Engineer: What surface of the target does the binder cover? The target is an aldehyde-activating protein from Hyphomonadaceae, and the design is a 69-residue minibinder.

Target sequence: MSHTASCGCGQLKARCDGAPDSIVQCHCADCKKRSGSAFGLGAYYQGEAVTITGVSQRYIRKAASGADFIQFFCPNCATTLYWTTERHPSGVGIAAGAFDDLPDTEPVRSVFDNNRCAWLEPLKIPTFRKGRDSEQIR

Starting binder: QETQRFFLYVNGLLAEIVVTSTKDKNGKPIKTDTKIVWYRNGKEISEEEAKKRISAESFEIIQRAARRQ

A model of the two together, with the target as the first chain:
Amino acid sequence: MSHTASCGCGQLKARCDGAPDSIVQCHCADCKKRSGSAFGLGAYYQGEAVTITGVSQRYIRKAASGADFIQFFCPNCATTLYWTTERHPSGVGIAAGAFDDLPDTEPVRSVFDNNRCAWLEPLKIPTFRKGRDSEQIR
Amino acid sequence: QETQRFFLYVNGLLAEIVVTSTKDKNGKPIKTDTKIVWYRNGKEISEEEAKKRISAESFEIIQRAARRQ
């Protein structure tokens, strides 16, 4: 079963085979800025499971870990649809909110909880103060 | 000289379309060059290797996207 995520104008689309390996909630500032939301939500796949049609442009930044984080966005409507990172070079992240029908897979963890908005009730899932290798709070 | 970069991603391969435009003193376009650089797992690979890893249809879609730039 495949699932489709797309940018706002529809020219950049991801066809993703099966359920993602993981869905991760992230409260870091960069994920908030990338999404324009109180937190980021990424669906992570092996790159082999993903086909993206349409063209994108890139923005390169450093993740909190210091590794390169490469965001790919639609040049027409600005949606950041997918990203890659040095830390997981065979994988690809897909903006979970861009799915027409997000796979029925709840987030496996929440990271950078030290930066979670106070009004936002935490999910009852494994939760880390900073990145995945940091102190697990829940 | 101006360079623009566009990206497609198919089955773990990233294709970077590099479009280089050369203009005269008046800004009139005189030459446009397009090339594709292929990556797998963050590392550049040859076009021959890229062809082996994706379908002929996907490869042609990327080539067509490059021509449209």
């Amino acid at each position: 079963m495949s699932h489709t995520a797309s940018c706002g104008c529809g020219q950049l689309k991801a066809r993703c085979d099966g359920a993602p390996d993981s869905i991760v909630q992230c409260h870091c500032a960069d994920c908030k800025k990338r999404s324009g939301s109180a937190f980021g939500l990424g669906a992570y796949y092996q790159g082999e499971a993903v086909t993206i049609t349409g063209v994108s442009q890139r923005y390169i930044r450093k993740a909190a870990s210091g590794a390169d984080f490469i965001q790919f966005f639609c040049p027409n409507c600005a949606t950041t649809l997918y990203w890659t990172t040095e830390r997981h070079p065979s994988g690809v992240g897909i903006a979970a909110g861009a799915f027409d029908d997000l796979p029925d897979t709840e987030p496996v963890r929440s990271v950078f909880d030290n930066n979670r908005c106070a009004w936002l009730e935490p999910l009852k899932i494994p939760t880390f103060r900073k990145g995945r290798d940091s102190e697990q709070i829940r | 000289q101006e360079t623009q970069r566009f990206f497609l991603y198919v089955n773990g391969l990233l294709a970077e379309i590099v479009v280089t435009s050369t203009k005269d003193k008046n800004g009139k376009p005189i030459k446009t060059d397009t090339k594709i650089v292929w990556y797998r797992n963050g590392k550049e690979i040859s076009e021959e290797e890229a062809k082996k890893r994706i379908s002929a249809e996907s490869f042609e879609i990327i080539q067509r996207a490059a021509r449209r730039q």

Analyst: It covers a patch of beta strands and neighbouring loops. The binder's first strand pairs, backbone to backbone, with the target stretch from Val50 to Ser56, while its second strand and loops reach nearby residues. Every structure and binding effect here is computed, not measured.

Engineer: Would a mutant with glycine in place of Arg5, aspartate in place of Phe7 and arginine in place of Gln69 bind weaker or stronger than the starting binder?

Analyst: Weaker, by prediction, with no reliable placement. Originally, Phe7 rests against target Ser56, Gln57, Arg58 and Phe72, Arg5 sits near the like charge of target Arg58, and Gln69 grazes target Val55. Losing the aromatic ring is a plausible cause, but these mutations are not separated. The starting binder remains the current lead.

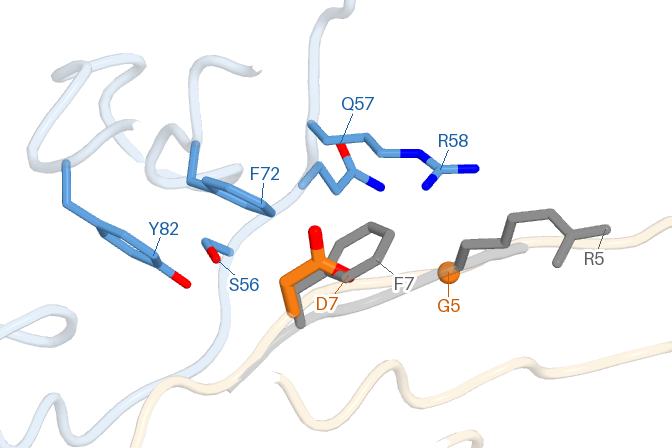
Aspartate in place of Phe7 and glycine in place of Arg5, overlaid on the lead's pose near target Ser56, Arg58 and Phe72, with old side chains gray, new ones orange and target residues blue. Throughout, dashed lines are the polar contacts of just the one model drawn; some don't hold up in repeat predictions, and the text doesn't count them.

Engineer: Would asparagine in place of Phe7, alone, be expected to raise or lower binding?

Analyst: Lower it, most likely. Phe7 combines side-chain packing with backbone hydrogen bonding to target Ser56. Asparagine has the same backbone groups, yet the mutant's position is uncertain, which suggests that a small polar side chain cannot replace the ring's packing.

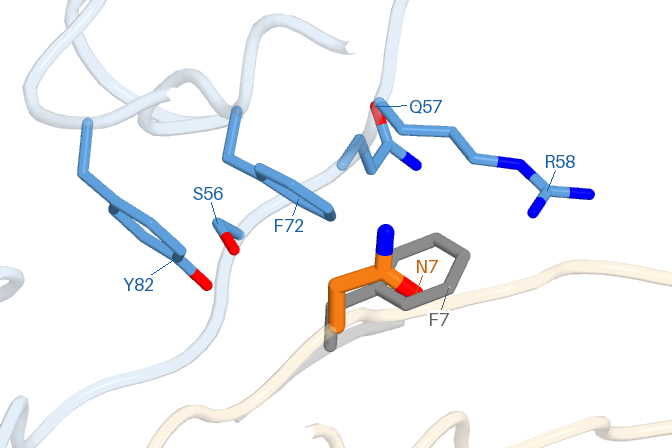
Asparagine in place of Phe7, overlaid on the lead's pose near target Ser56, Arg58 and Phe72.

Engineer: Would isoleucine in place of Tyr9 be worth keeping?

Analyst: No, predicted binding declines sharply. Tyr9, on the first strand, fits against target Gly47, Val50, Ile52, Tyr82 and Val92, and its backbone pairs with Ile52. The mutant finds no dependable fit. Isoleucine is hydrophobic, like much of this patch, but probably lacks the reach and flat shape to fill it.

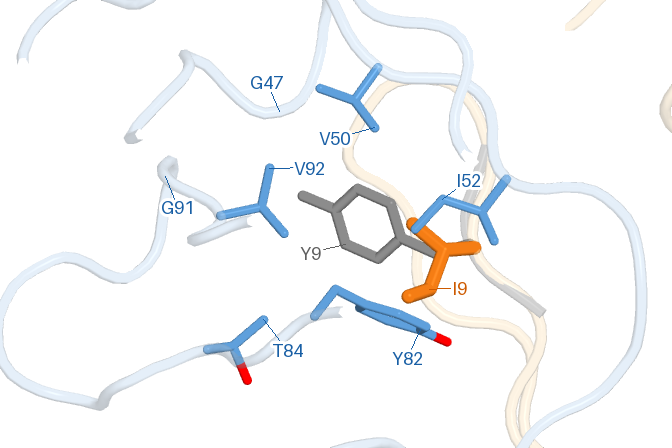
Isoleucine in place of Tyr9, overlaid on the lead's pose near target Val50, Ile52 and Tyr82.

Engineer: Would the mutant with isoleucine in place of Arg5 bind weaker or stronger?

Analyst: Probably neither; the predictions are roughly equal. The like charge beside target Arg58 disappears, but isoleucine only brushes target Ser56 and Gln57. Meanwhile, binder Phe6 shifts from target Gln57 to Val55, and binder Leu8 leaves target Gly54. Any relief of repulsion may be small or offset, and the lead keeps Arg5.

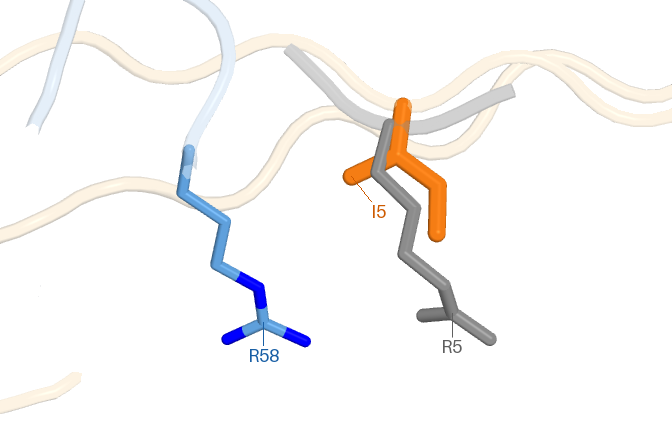
Isoleucine in place of Arg5, near target Arg58.

Engineer: Would glutamate in place of Val10 raise or lower binding?

Analyst: It is expected to lower it greatly. Val10 lies against target Thr51 within the paired strand, and the mutant cannot be placed with confidence. Valine's branched side chain favors strand geometry, so glutamate may weaken the pairing while putting a charge at a packing contact.

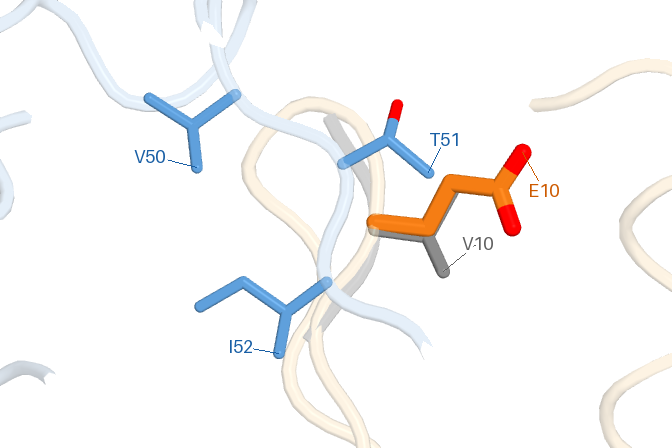
Glutamate in place of Val10, near target Val50, Thr51 and Ile52.

Engineer: Would arginine in place of Phe7, arginine in place of Tyr9 and aspartate in place of Glu16 be worth keeping together?

Analyst: No, modelled binding falls steeply, and no clear arrangement emerges. The mutant replaces the packed aromatic rings with charged groups and shortens the second-strand residue that forms a salt bridge with target Arg58. Each could contribute.

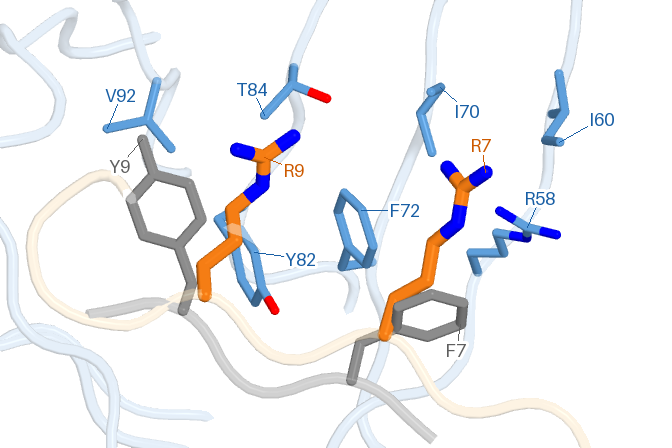
Arginine in place of both Phe7 and Tyr9, overlaid on the lead's pose near target Arg58, Phe72 and Tyr82.

Engineer: With only arginine in place of Phe7, is binding weaker or stronger?

Analyst: Weaker, the prediction says. The binder sits differently, and the arginine merely skims target Ser56, Gln57 and Arg58, with the packing against Phe72 gone. A positive charge probably suits the neighbourhood of Arg58 poorly.

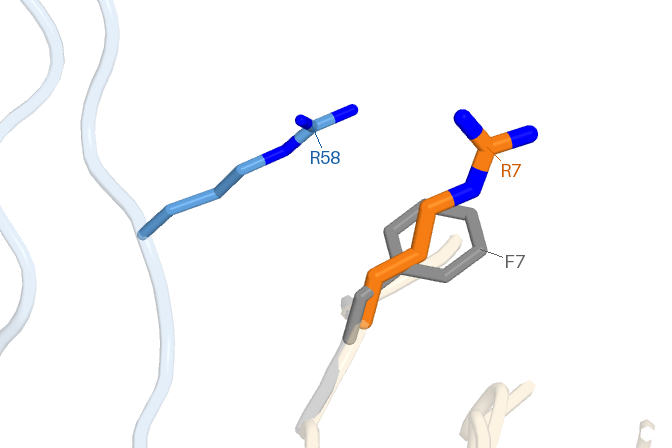
Arginine in place of Phe7 near target Arg58, with the lead overlaid on the mutant's pose.

Engineer: Would serine in place of Phe6 raise or lower binding?

Analyst: Lower it, by prediction. Phe6, on the first strand, leans on target Gln57, whereas serine makes only glancing contact with target Val55 and Ser56. It seems too small to cover that surface.

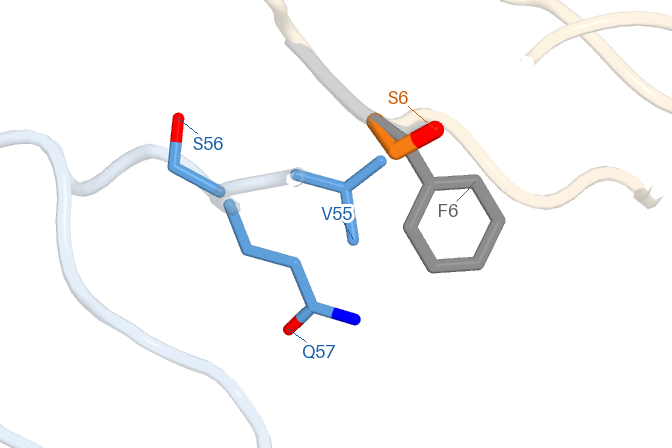
Serine in place of Phe6, near target Val55, Ser56 and Gln57.

Engineer: Would tryptophan in place of Phe7 be worth adopting?

Analyst: No, computed binding drops a long way, and the binder's placement becomes uncertain. Being aromatic is apparently not enough. The space by target Arg58 and Phe72 may fit a phenyl ring but not the larger indole.

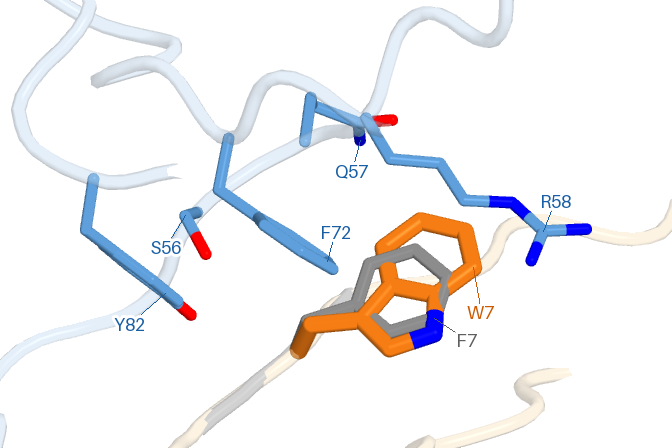
Tryptophan in place of Phe7, near target Arg58, Phe72 and Tyr82.

Engineer: Take phenylalanine in place of Asn11, methionine in place of Leu14 and glutamine in place of Arg40. Weaker or stronger?

Analyst: Predicted weaker, in a different pose. In the lead, loop residue Asn11 hydrogen bonds to target Glu48, Val50 and Thr51, second-strand Leu14 meets target Phe72, and loop residue Arg40 forms a salt bridge with target Glu48. The new phenylalanine only grazes target Ile52 and Gly54, and the other replacements hold no lasting contact. The blame cannot be assigned to any single mutation.

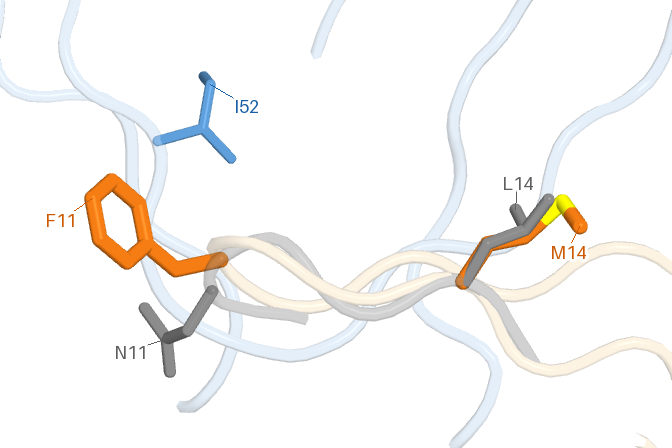
Phenylalanine in place of Asn11 and methionine in place of Leu14, with target Ile52 and the lead overlaid on the mutant's pose.

Engineer: Would glycine in place of Asn11, isoleucine in place of Leu14 and aspartate in place of Glu16 raise or lower binding?

Analyst: Lower it severely, as modelled, leaving no trustworthy pose. Glycine may loosen the loop beside target Val50, isoleucine may fit target Phe72 less well, and aspartate may fall short of target Arg58, but those effects are entangled here.

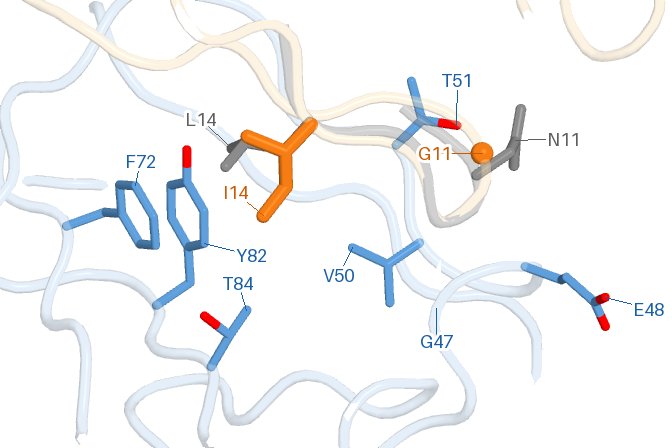
Glycine in place of Asn11 and isoleucine in place of Leu14, overlaid on the lead's pose near target Glu48, Val50 and Phe72.

Engineer: Would tyrosine in place of Phe6, leucine in place of Phe7 and methionine in place of Leu8 be worth keeping?

Analyst: No, predicted binding declines, and the pose changes. Tyrosine retains only a light touch on target Gln57. Position 7 now lies against target Arg58 and pairs with its backbone instead of Ser56, while position 8 moves from target Gly54 and Val55 to Gln57 and Pro75. These side chains together seem to help set how the strands line up.

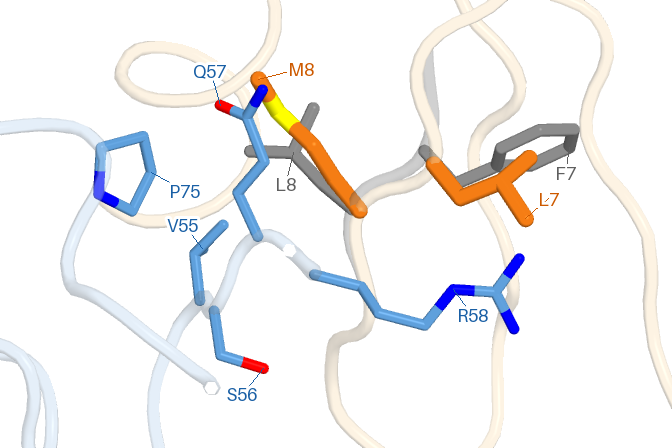
Leucine in place of Phe7 and methionine in place of Leu8 near target Gln57, Arg58 and Pro75, with the lead overlaid on the mutant's pose.

Engineer: Would aspartate in place of Glu16, by itself, make binding weaker or stronger?

Analyst: Much weaker, by prediction, with no settled placement. The charge is the same, but the side chain is a carbon shorter, so the salt bridge to target Arg58 probably needs glutamate's reach. This mutation could be enough to explain the large losses in the earlier mutants that carry it.

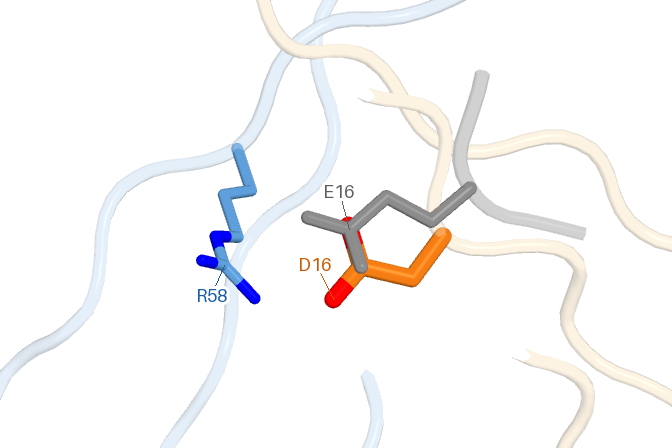
Aspartate in place of Glu16, overlaid on the lead's pose near target Arg58.

Engineer: Would lysine in place of Phe6, proline in place of Tyr9 and valine in place of Leu14 raise or lower binding?

Analyst: A large drop is expected, and the bound arrangement is unresolved. Proline lacks both tyrosine's aromatic ring and the backbone amide hydrogen used in strand pairing, which plausibly disrupts the contact with target Ile52. The other mutations may also cost packing against target Gln57 and Phe72.

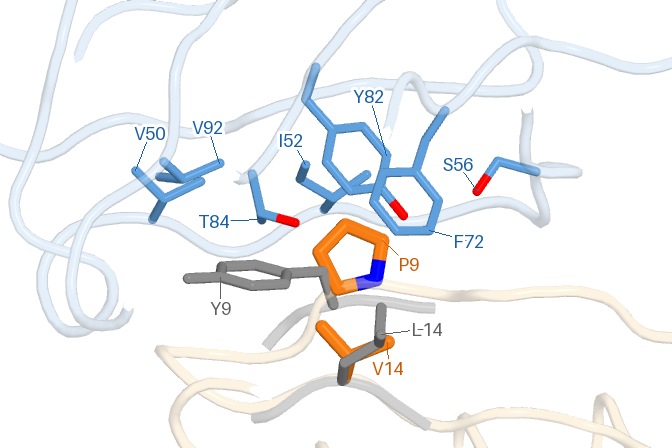
Proline in place of Tyr9 and valine in place of Leu14, overlaid on the lead's pose near target Ile52, Phe72 and Tyr82.

Engineer: Would lysine in place of Asn11 be worth keeping?

Analyst: Yes, predicted binding improves, and this mutant becomes the current lead. Lysine keeps the backbone pairing with target Val50, gives up hydrogen bonds to target Thr51 and the Glu48 backbone, and lies against Glu48 instead. Its long, positive side chain may suit that acidic neighbour, although no salt bridge from it is modelled.

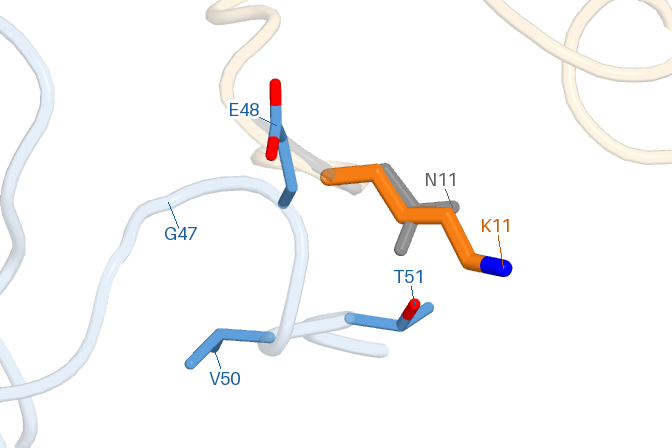
Lysine in place of Asn11, near target Glu48, Val50 and Thr51.

Engineer: Add leucine in place of Phe6, valine in place of Leu13 and arginine in place of Ser21. Weaker than the current lead, or stronger?

Analyst: Stronger, by prediction, so all three join Lys11 in the current lead. Phe6 contacts target Val55 and Gln57 in the preceding lead, while leucine keeps only Gln57. Binder positions 13 and 21, on the second strand, have no persistent target contact before or after. The contacts do not explain the gain, and no mutation can take sole credit.

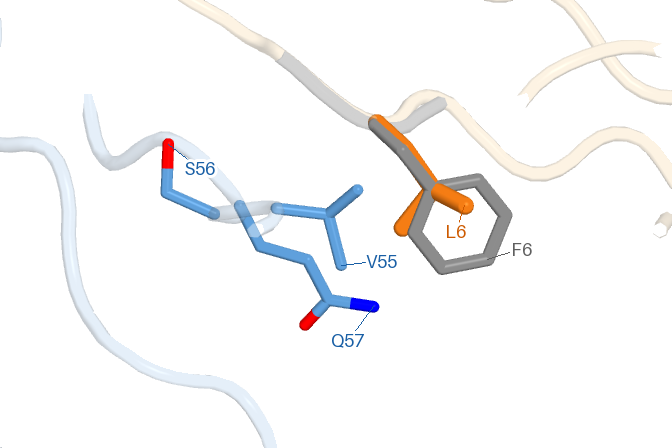
Leucine in place of Phe6, near target Val55, Ser56 and Gln57.

Engineer: Would aspartate in place of the binder's Ser58 raise or lower binding?

Analyst: Neither; binding is expected to stay about the same. The position is in the binder's second helix, and neither side chain engages the target consistently. The mutation is not carried forward.

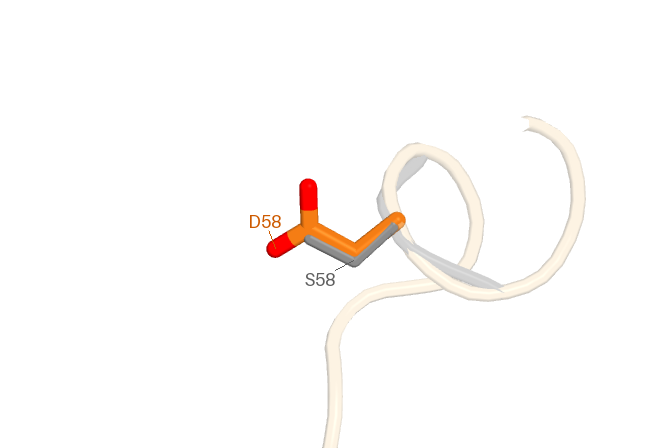
Aspartate in place of binder Ser58, with no target residue close enough to draw.

Engineer: Which design is best overall?

Analyst: The one with lysine in place of Asn11, leucine in place of Phe6, valine in place of Leu13 and arginine in place of Ser21. It is predicted to bind far better than the start, and its interface is modelled with confidence.

Final binder: QETQRLFLYVKGVLAEIVVTRTKDKNGKPIKTDTKIVWYRNGKEISEEEAKKRISAESFEIIQRAARRQ

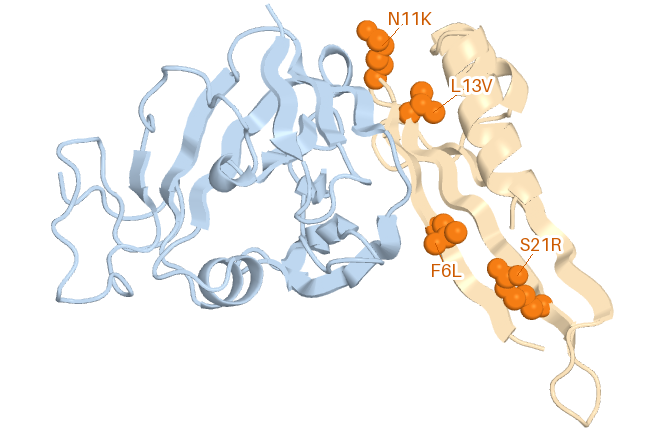
The final complex, with the target pale blue, the binder pale orange and side chains that differ from the start as orange spheres.

Engineer: What does this target want from a binder?

Analyst: The predictions favor a strand and loop whose backbone at binder positions 7, 9, 11 and 12 pairs with target Ser56, Ile52, Val50 and Gly47. They favor phenylalanine at 7 against target Phe72, tyrosine at 9 in the patch around target Tyr82, valine at 10 against target Thr51, and glutamate at 16 reaching target Arg58. Lysine is preferred to asparagine at 11, beside target Glu48, and position 6 seems to want a sizeable hydrophobic side chain such as leucine or phenylalanine.

Binder Leu8 and Leu14 add packing, Arg40 bridges to target Glu48, and Asn41 meets target Pro89 and Ser90, though none is tested alone. The predictions argue against polar, charged or oversized side chains at 7, losing the aromatic ring at 9, glutamate at 10, serine at 6, and a shorter acid at 16.